Substitutions in a nanobody against a TNase-like domain

The target is the TNase-like domain of Staphylococcal nuclease domain-containing protein 1 from Schizosaccharomyces pombe.

Target sequence: RKLSVIIENVISGSRFRCFCPKENCYFMFACAGIRTPRTARNDQEKGEPFAEESLSLAKSLLQHDAQVEILSVDNNGCFLGDIYVNHDTNFALKLLSQGLAWCQGYASQSNVQYSQYHDTEAAAKEQKVGMWHD

Starting nanobody (VHH), numbered sequentially along the chain: EVQLLESGGGEVQPGGSLRLSCAASGFTFSRDVMSWYRQAPGKQREWVSTITKKGMTFYAESVKGRFTISRDNAKNTLYLQMSSLRAEDTAVYYCAKLGSLDDSYLPSPLVYLYWGQGTLVTVKP

Backbone model:
């Protein structure tokens, strides 16, 4: 079950503030099953390598319709799930394929979608793209 | 000041039902996303269910089909109807209010959760 959203803000490569017109509400959303590099919190700290590249890719979503599928809510009230752009392109897979995210935590063991996440990450590592370039 | 007061907990046999209520005051209830969380002894607090301002609902996988979240905006009250209760549902249940971003405030990591005191649900073995 997918919800159409407008991306109002991009907090990181995988975290967003969304507006759902159908529900007339705002919520925080994060991609399930991955992490992106952390950006610097101020000018005196360095972000993790490729944080700005991941953030830049995520900001491209502000120019396209997006849909989210909400799977859960974390203990801070952030919705967790999948975000789709450009007619059902899974954004987490796009990040992984470019070496701009890595698999994090468990995926549902009965859900083959996250097996695809691991395969995509492995291919990016083999092709030495993004953060895997050495 | 935000106040959330849970009630309706108690002891119940497996397979039984309970309805939890959360009376809310000190904010515009109808504008907020509301949630239930629970914490079993010795475990981390976990998310149970969420309802949006227009009534869209979400459930943790462990409670889908057994629990129903609802709200009555005229009474400023959040509900959790629990059925087919199991021993693993034993926990203190907390009503939670997610912080409002009505003015499109910049993305703050401080989406503020306000918590009630909790109501104990015990499902006998």
């Amino acid at each position: 079950r997918k919800l159409s959203v407008i991306i109002e803000n991009v907090i990181s490569g995988s975290r967003f503030r969304c507006f759902c017109p159908k529900e007339n509400c705002y919520f925080m959303f994060a991609c399930a099953g991955i992490r992106t590099p952390r950006t610097a919190r101020n000018d005196q700290e360095k972000g993790e390598p490729f944080a700005e590249e991941s953030l830049s890719l995520a900001k491209s979503l502000l120019q396209h319709d997006a849909q989210v599928e909400i799977l859960s809510v974390d203990n801070n009230g952030c919705f967790l799930g999948d975000i789709y752009v450009n007619h059902d392109t899974n954004f987490a897979l796009k990040l992984l394929s470019q070496g701009l995210a890595w698999c994090q935590g468990y995926a549902s063991q009965s859900n083959v979608q996250y097996s695809q996440y691991h395969d995509t990450e492995a291919a990016a590592k083999e092709q030495k793209v993004g953060m895997w370039h050495d | 000041e935000v106040q959330l007061l849970e009630s309706g907990g108690g002891e119940v046999q497996p397979g039984g039902s309970l309805r939890l209520s959360c009376a809310a005051s000190g904010f515009t209830f109808s504008r907020d996303v509301m949630s239930w969380y629970r914490q079993a002894p010795g475990k981390q607090r976990e998310w149970v269910s969420t309802i949006t301002k227009k009534g869209m609902t979400f459930y943790a996988e462990s409670v889908k089909g057994r629990f129903t979240i609802s709200r009555d905006n005229a009474k400023n009250t959040l509900y959790l109807q629990m059925s087919s209760l199991r021993a693993e549902d034993t926990a203190v249940y907390y009503c939670a209010k997610l912080g409002s971003l009505d003015d499109s405030y910049l993305p703050s990591p401080l989406v503020y959760l306000y918590w009630g005191q909790g109501t104990l649900v015990t499902v006998k073995p």

All structures and outcomes here are computed predictions, untested by experiment.

What happens to predicted affinity with threonine in place of both Lys53 and Phe58 in the binder's CDR2? Lys53 hydrogen-bonds to the backbone of target Asn24, and Phe58 rests against target Ile70.

Prediction: It falls sharply, and the starting design remains the current lead. No reliable pose emerges. Threonine may be too short to replace either contact, but the two effects cannot be separated.

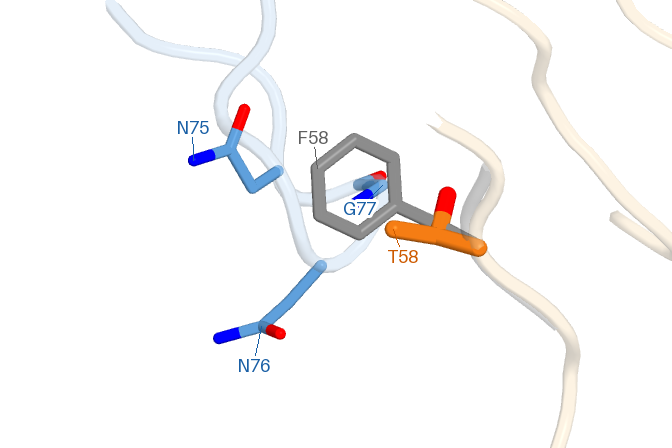
Threonine in place of Phe58 near target Asn75, Asn76 and Gly77, with the old binder laid onto the new pose (old side chain gray, new orange, target residues blue). Throughout, dashed lines are the polar contacts of just the one model drawn; some don't hold up in repeat predictions, and the text doesn't count them.

Keep, cut or indifferent: histidine in place of Met56, with glutamate in place of Phe58? The binder's Met56 lies against target Leu3 and Glu23, and its Phe58 against target Ile70.

Prediction: Cut; modelled binding is far worse. The binder cannot be placed with confidence. Putting polar groups where two nonpolar side chains met the target's leucine and isoleucine is a plausible cause.

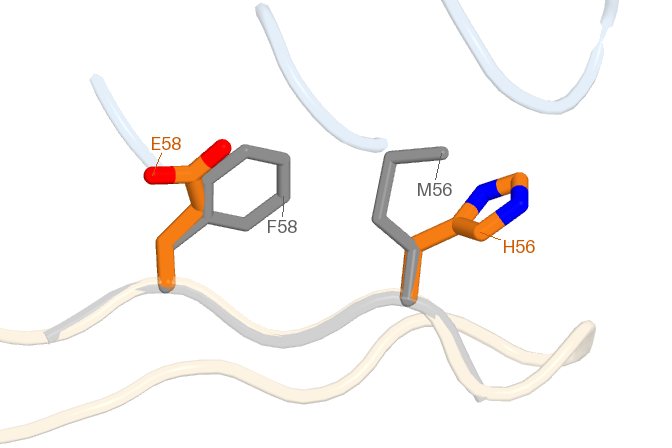
Histidine in place of Met56 and glutamate in place of Phe58, with the old binder laid onto the new pose.

Does arginine in place of Lys54, with serine in place of Met56, undermine what the current lead does well? Both old residues touch target Glu23, and Met56 also meets target Leu3.

Prediction: No, computed binding keeps pace, and the lead stays. Arg54 contacts target Lys22 and Glu23, with a hydrogen bond to each, while Ser56 hydrogen-bonds to target Arg1 and Glu23. These polar contacts may make up for the lost methionine packing.

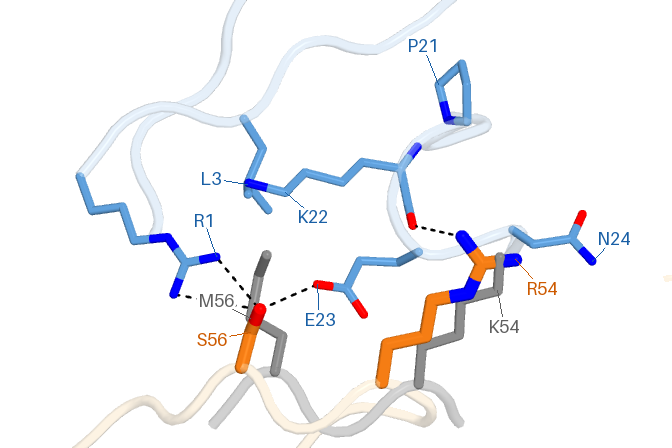
Arginine in place of Lys54 and serine in place of Met56, with target Arg1, Leu3, Lys22 and Glu23.

How would you characterise the effect of leucine in place of Lys53, with arginine in place of Ser104 in CDR3? Lys53 bonds to the backbone of target Asn24, while Ser104 only grazes target Arg17 and Tyr26.

Prediction: Favourable; modelled binding improves, and this design becomes the current lead. Leu53 gives up the hydrogen bond and just brushes target Glu23, Asn24 and Cys25, while Arg104 finds no lasting partner. The contacts do not explain the gain.

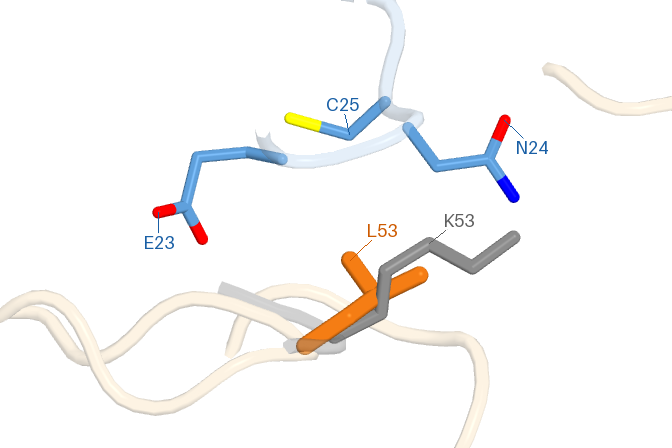
Leucine in place of Lys53, beside target Glu23, Asn24 and Cys25.

Would you kindly say whether aspartate in place of Met56, with lysine in place of Leu113, is expected to make binding tighter or looser? Met56 touches target Leu3 and Glu23, and Leu113 in CDR3 sits against target Asn76 and Gly77.

Prediction: Much looser than the current lead, so neither is kept. Lys113 hydrogen-bonds to target Asn76 and the backbone of Asn75, but Asp56 puts a negative charge near target Glu23. Repulsion probably contributes, though the lysine may share the blame.

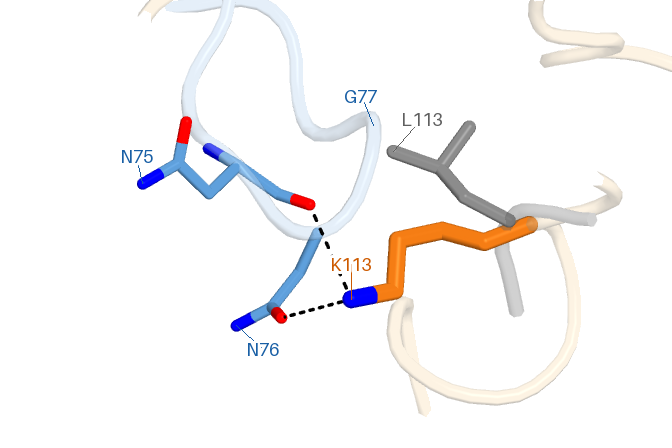
Lysine in place of Leu113, beside target Asn75, Asn76 and Gly77.

What does lysine in place of Leu53, with isoleucine in place of Phe58, do to predicted affinity? In the current lead, Leu53 skims target Glu23 to Cys25, and Phe58 meets target Ile70 and Phe79.

Prediction: It leaves it about unchanged, and the lead stands. Lys53 regains the bond to the backbone of target Asn24, and Ile58 reaches target Ile70 but not Phe79. A smaller hydrophobic residue seems tolerable here, at least alongside the lysine.

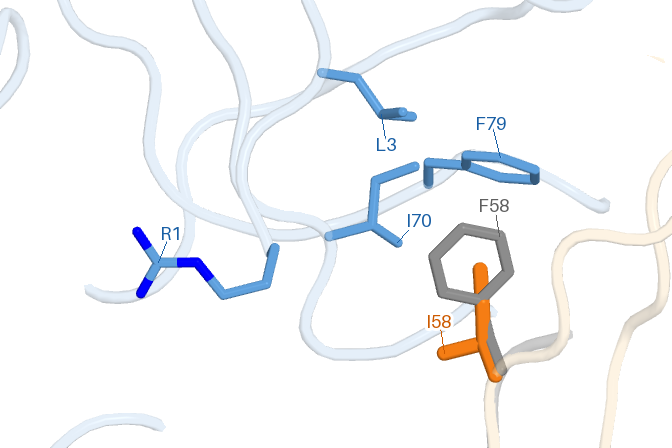
Isoleucine in place of Phe58, with target Arg1, Leu3, Ile70 and Phe79.

What is the call on tryptophan in place of Met56, which lies against target Leu3 and Glu23: keep, cut or indifferent?

Prediction: Cut; computed binding worsens greatly. Trp56 contacts target Arg1 and Leu3 but not Glu23. The binder's Phe58 also loses target Phe79, and its Leu98 loses target Gly77. The bulky ring may shift the binder, at a cost that new framework hydrogen bonds do not repay.

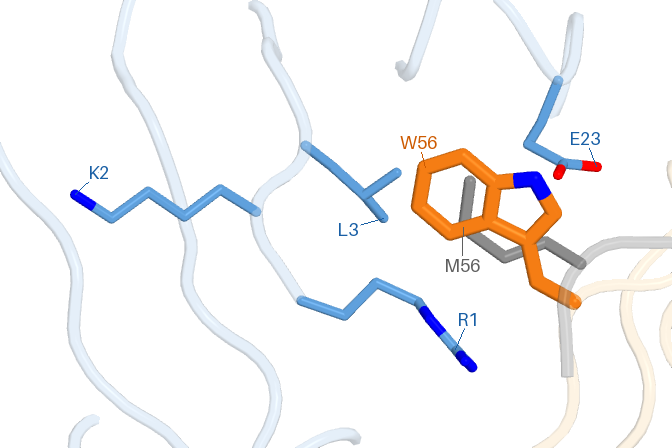
Tryptophan in place of Met56, with target Arg1, Lys2, Leu3 and Glu23.

Is the current lead undermined by tyrosine in place of Lys54 and asparagine in place of Met56? Both old side chains lean on target Glu23, and the methionine on target Leu3 too.

Prediction: Yes, expected binding suffers badly, and the pair is dropped. There is no trustworthy pose to inspect. Losing a positive charge near the target's glutamate along with the methionine's packing may be too much at once.

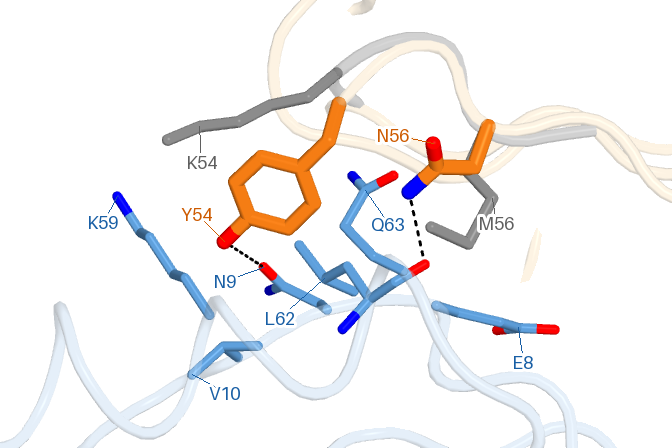
Tyrosine in place of Lys54 and asparagine in place of Met56 near target Glu8, Asn9, Lys59 and Leu62, with the old binder laid onto the new pose.

How would you describe the effect of serine in place of Arg104 and glycine in place of Ser108? Neither of these CDR3 residues holds a steady contact with the target.

Prediction: Neutral; modelled binding is much the same, and the lead is retained. Ser104 has no stable contact, Gly108 grazes target Asn76, and the binder's Leu113 loses target Gly77. In this combination the arginine appears dispensable.

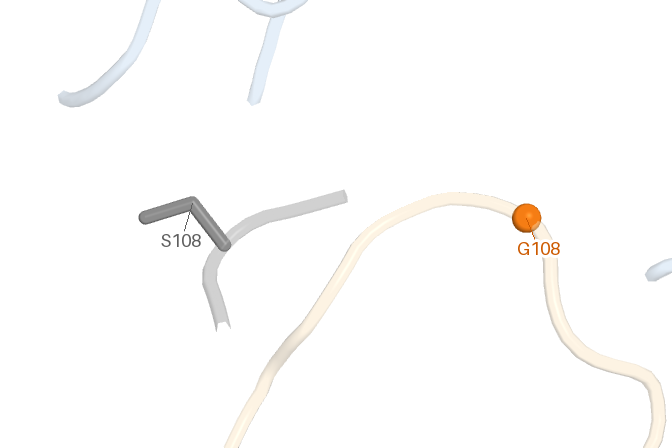
Glycine in place of Ser108, with the old binder laid onto the new pose.

Could you tell me whether lysine in place of Leu53, with arginine in place of Lys54, gives tighter or looser predicted binding? Leu53 lightly touches target Glu23 to Cys25, and Lys54 rests on target Glu23.

Prediction: Neither; the design is expected to bind about as well and is not adopted. Lys53 and Arg54 hydrogen-bond to the target backbone at Asn24 and Lys22 respectively, while the binder's Met56 loses target Glu23. The gains and losses may cancel.

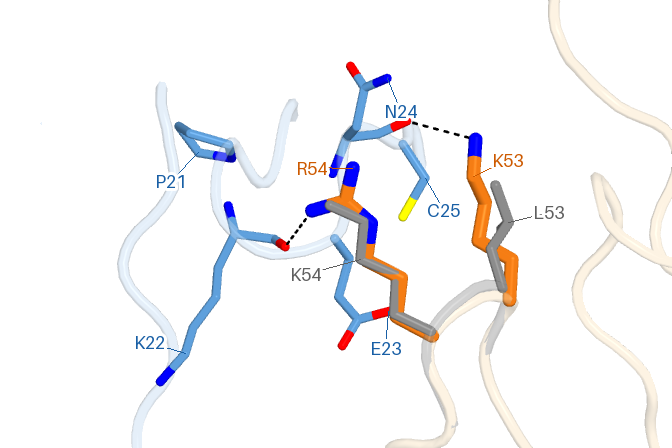
Lysine in place of Leu53 and arginine in place of Lys54, along target Pro21 to Cys25.

What does threonine in place of Ser108, a binder residue with no regular target partner, do to computed affinity?

Prediction: It leaves it essentially unchanged, and the serine stays. Thr108 makes no lasting contact either, so its extra methyl group probably has little to act on.

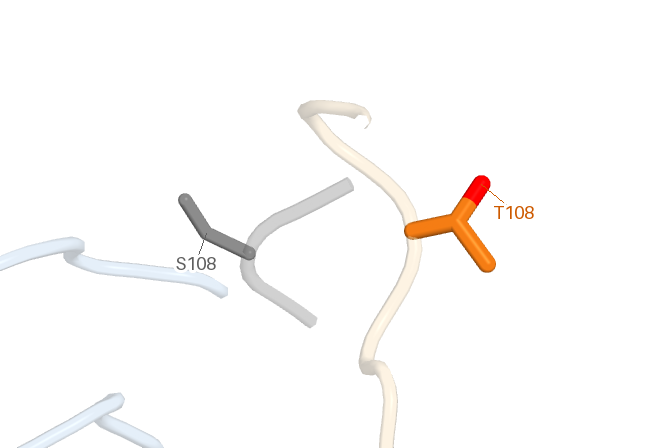
Threonine in place of Ser108, with the old binder laid onto the new pose.

Keep, cut or indifferent: lysine in place of Leu53 on its own? The leucine makes only glancing contact with target Glu23, Asn24 and Cys25.

Prediction: Keep; modelled binding improves slightly, making this the current lead. Lys53 lies against target Asn24 and hydrogen-bonds to its backbone, which a leucine side chain cannot do and which may explain the edge. The lead now differs from the start only by Arg104, so that residue appears to help, although its contacts do not show how.

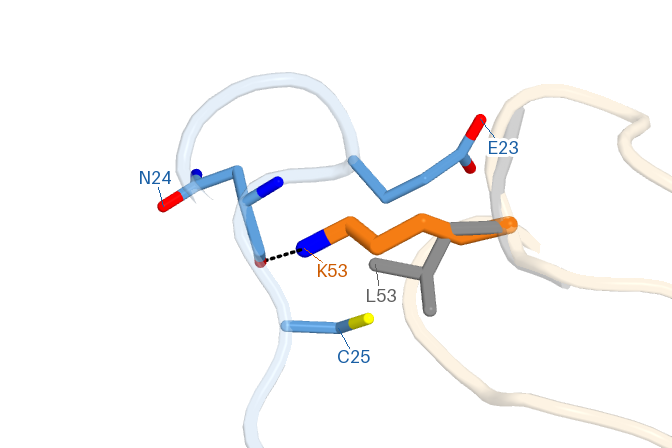
Lysine in place of Leu53, beside target Glu23, Asn24 and Cys25.

Does threonine in place of Val111 undermine the current lead? This CDR3 valine nestles against target Met28 and Gly77.

Prediction: No, expected binding keeps pace, though the valine is retained. Thr111 holds on to target Gly77 and loses Met28, while the binder's Phe58 picks up target Phe79. Threonine's similar shape probably makes it an adequate stand-in.

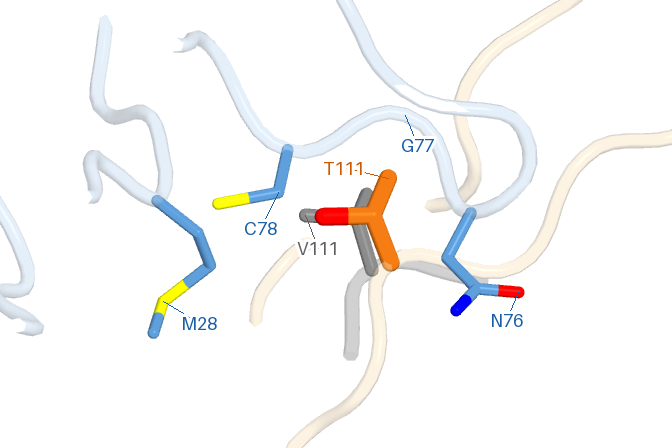
Threonine in place of Val111, with target Met28, Asn76, Gly77 and Cys78.

How would you characterise isoleucine in place of Met56, together with serine in place of Asp102? Met56 touches target Leu3 and Glu23, while Asp102 in CDR3 has no consistent contact.

Prediction: Neutral; computed binding hardly moves, and the lead stands. Ile56 lies against target Arg1 instead, and Ser102 hydrogen-bonds to target Arg17. Both may be harmless, or one may offset the other.

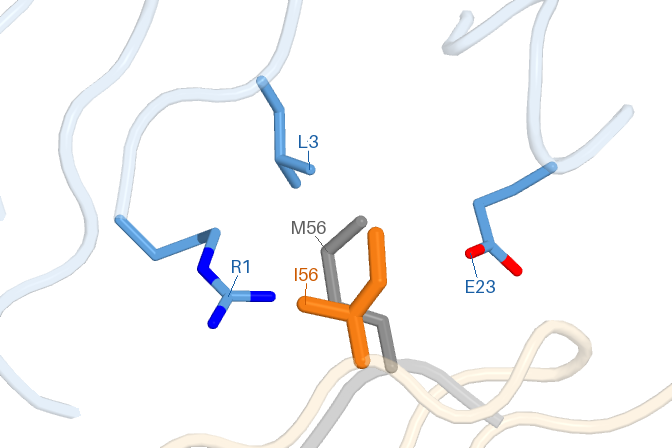
Isoleucine in place of Met56, with target Arg1, Leu3 and Glu23.

Would you kindly say whether aspartate in place of Arg104, with threonine in place of Val111, tightens or loosens modelled binding? Arg104 has no settled contact, and Val111 meets target Met28 and Gly77.

Prediction: It loosens it greatly, leaving no dependable pose, and the design is discarded. Since Thr111 alone is tolerated, suspicion falls on Asp104 or the combination. A third negative charge after the binder's Asp102 and Asp103 might disturb the loop.

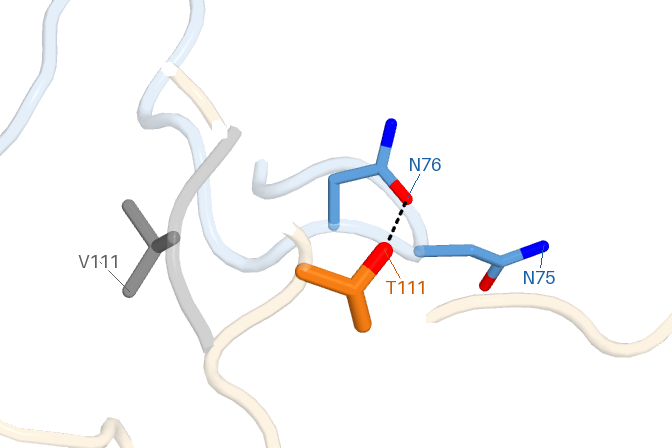
Threonine in place of Val111 near target Asn75 and Asn76, with the old binder laid onto the new pose.

What happens to expected affinity with glutamate in place of Thr57 and histidine in place of Val111? The backbone of Thr57 in CDR2 hydrogen-bonds to target Arg1, and Val111 touches target Met28 and Gly77.

Prediction: It stays about level, and neither is carried forward. Glu57 keeps the backbone bond, which needs no particular side chain. His111 contacts target Phe27 and Met28 and bonds to the latter's backbone, but no longer meets Gly77, apparently an even trade.

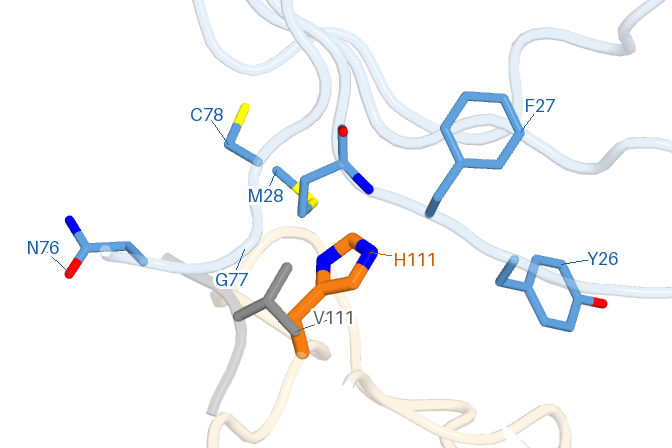
Histidine in place of Val111, with target Phe27, Met28 and Gly77.

What is the call on tryptophan in place of Leu98 and asparagine in place of Tyr112, both in CDR3: keep, cut or indifferent? Leu98 rests on target Gly77, and Tyr112 has no sustained contact.

Prediction: Keep; computed binding improves, and this becomes the current lead. Trp98 spreads across target Val73, Gly77 and Phe79, and the binder's Thr50 and Phe58 also gain contact with that phenylalanine. Asn112 makes no steady contact. Fuller coverage of a hydrophobic patch is the likely reason, though neither substitution is tested alone.

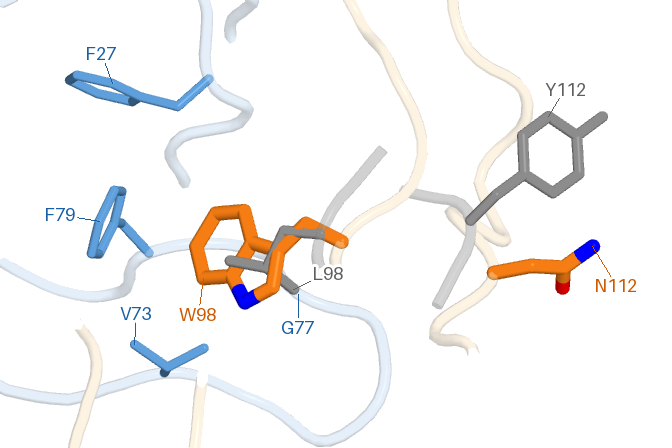
Tryptophan in place of Leu98 and asparagine in place of Tyr112, with target Phe27, Val73, Gly77 and Phe79.

The best design overall carries Trp98, Arg104 and Asn112. It has a confidently modelled interface and is predicted to bind far better than the start.

Final sequence: EVQLLESGGGEVQPGGSLRLSCAASGFTFSRDVMSWYRQAPGKQREWVSTITKKGMTFYAESVKGRFTISRDNAKNTLYLQMSSLRAEDTAVYYCAKWGSLDDRYLPSPLVNLYWGQGTLVTVKP

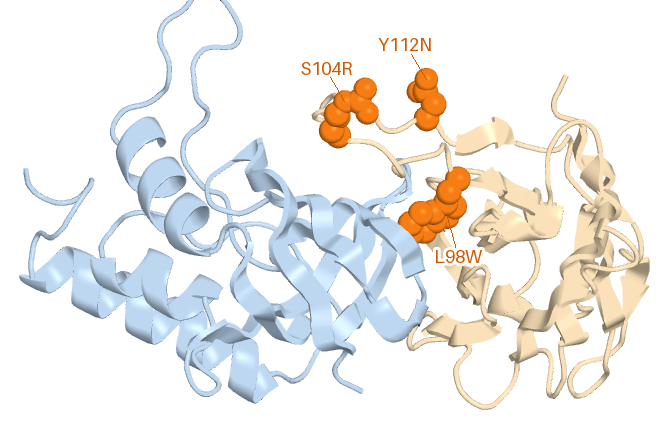
The whole final complex, with the target pale blue, the binder pale orange and the side chains that differ from the start as orange spheres.

What does this target want from a binder? The predictions favour hydrophobic cover over the target's Ile70, Val73, Gly77 and Phe79, supplied by the binder's aromatic Trp47, Phe58 and Trp98, with Thr50 and Leu113 alongside. Framework Tyr37 and Arg45 add hydrogen bonds to target Asp74 and Asn75. In CDR3, Leu101 lies along target Tyr26 to Met28, and the loop's backbone bonds to target Arg17.

Around target Glu23 and Asn24, they favour hydrogen-bonding and positive residues on the binder: Thr52, lysine slightly over leucine at 53, and lysine or arginine at 54. Methionine suits position 56, with serine and isoleucine tolerated in the pairs tried. Arginine at 104 appears helpful without a steady contact, though serine does as well when paired with Gly108. Positions 108 and 111 accept some variety.

The predictions argue against tryptophan at binder position 56 and, with less certainty because the substitutions come in pairs, against aspartate at 56 or 104, polar residues at 58, and Tyr54 combined with Asn56. Extra hydrogen bonds alone are no assurance of better predicted binding.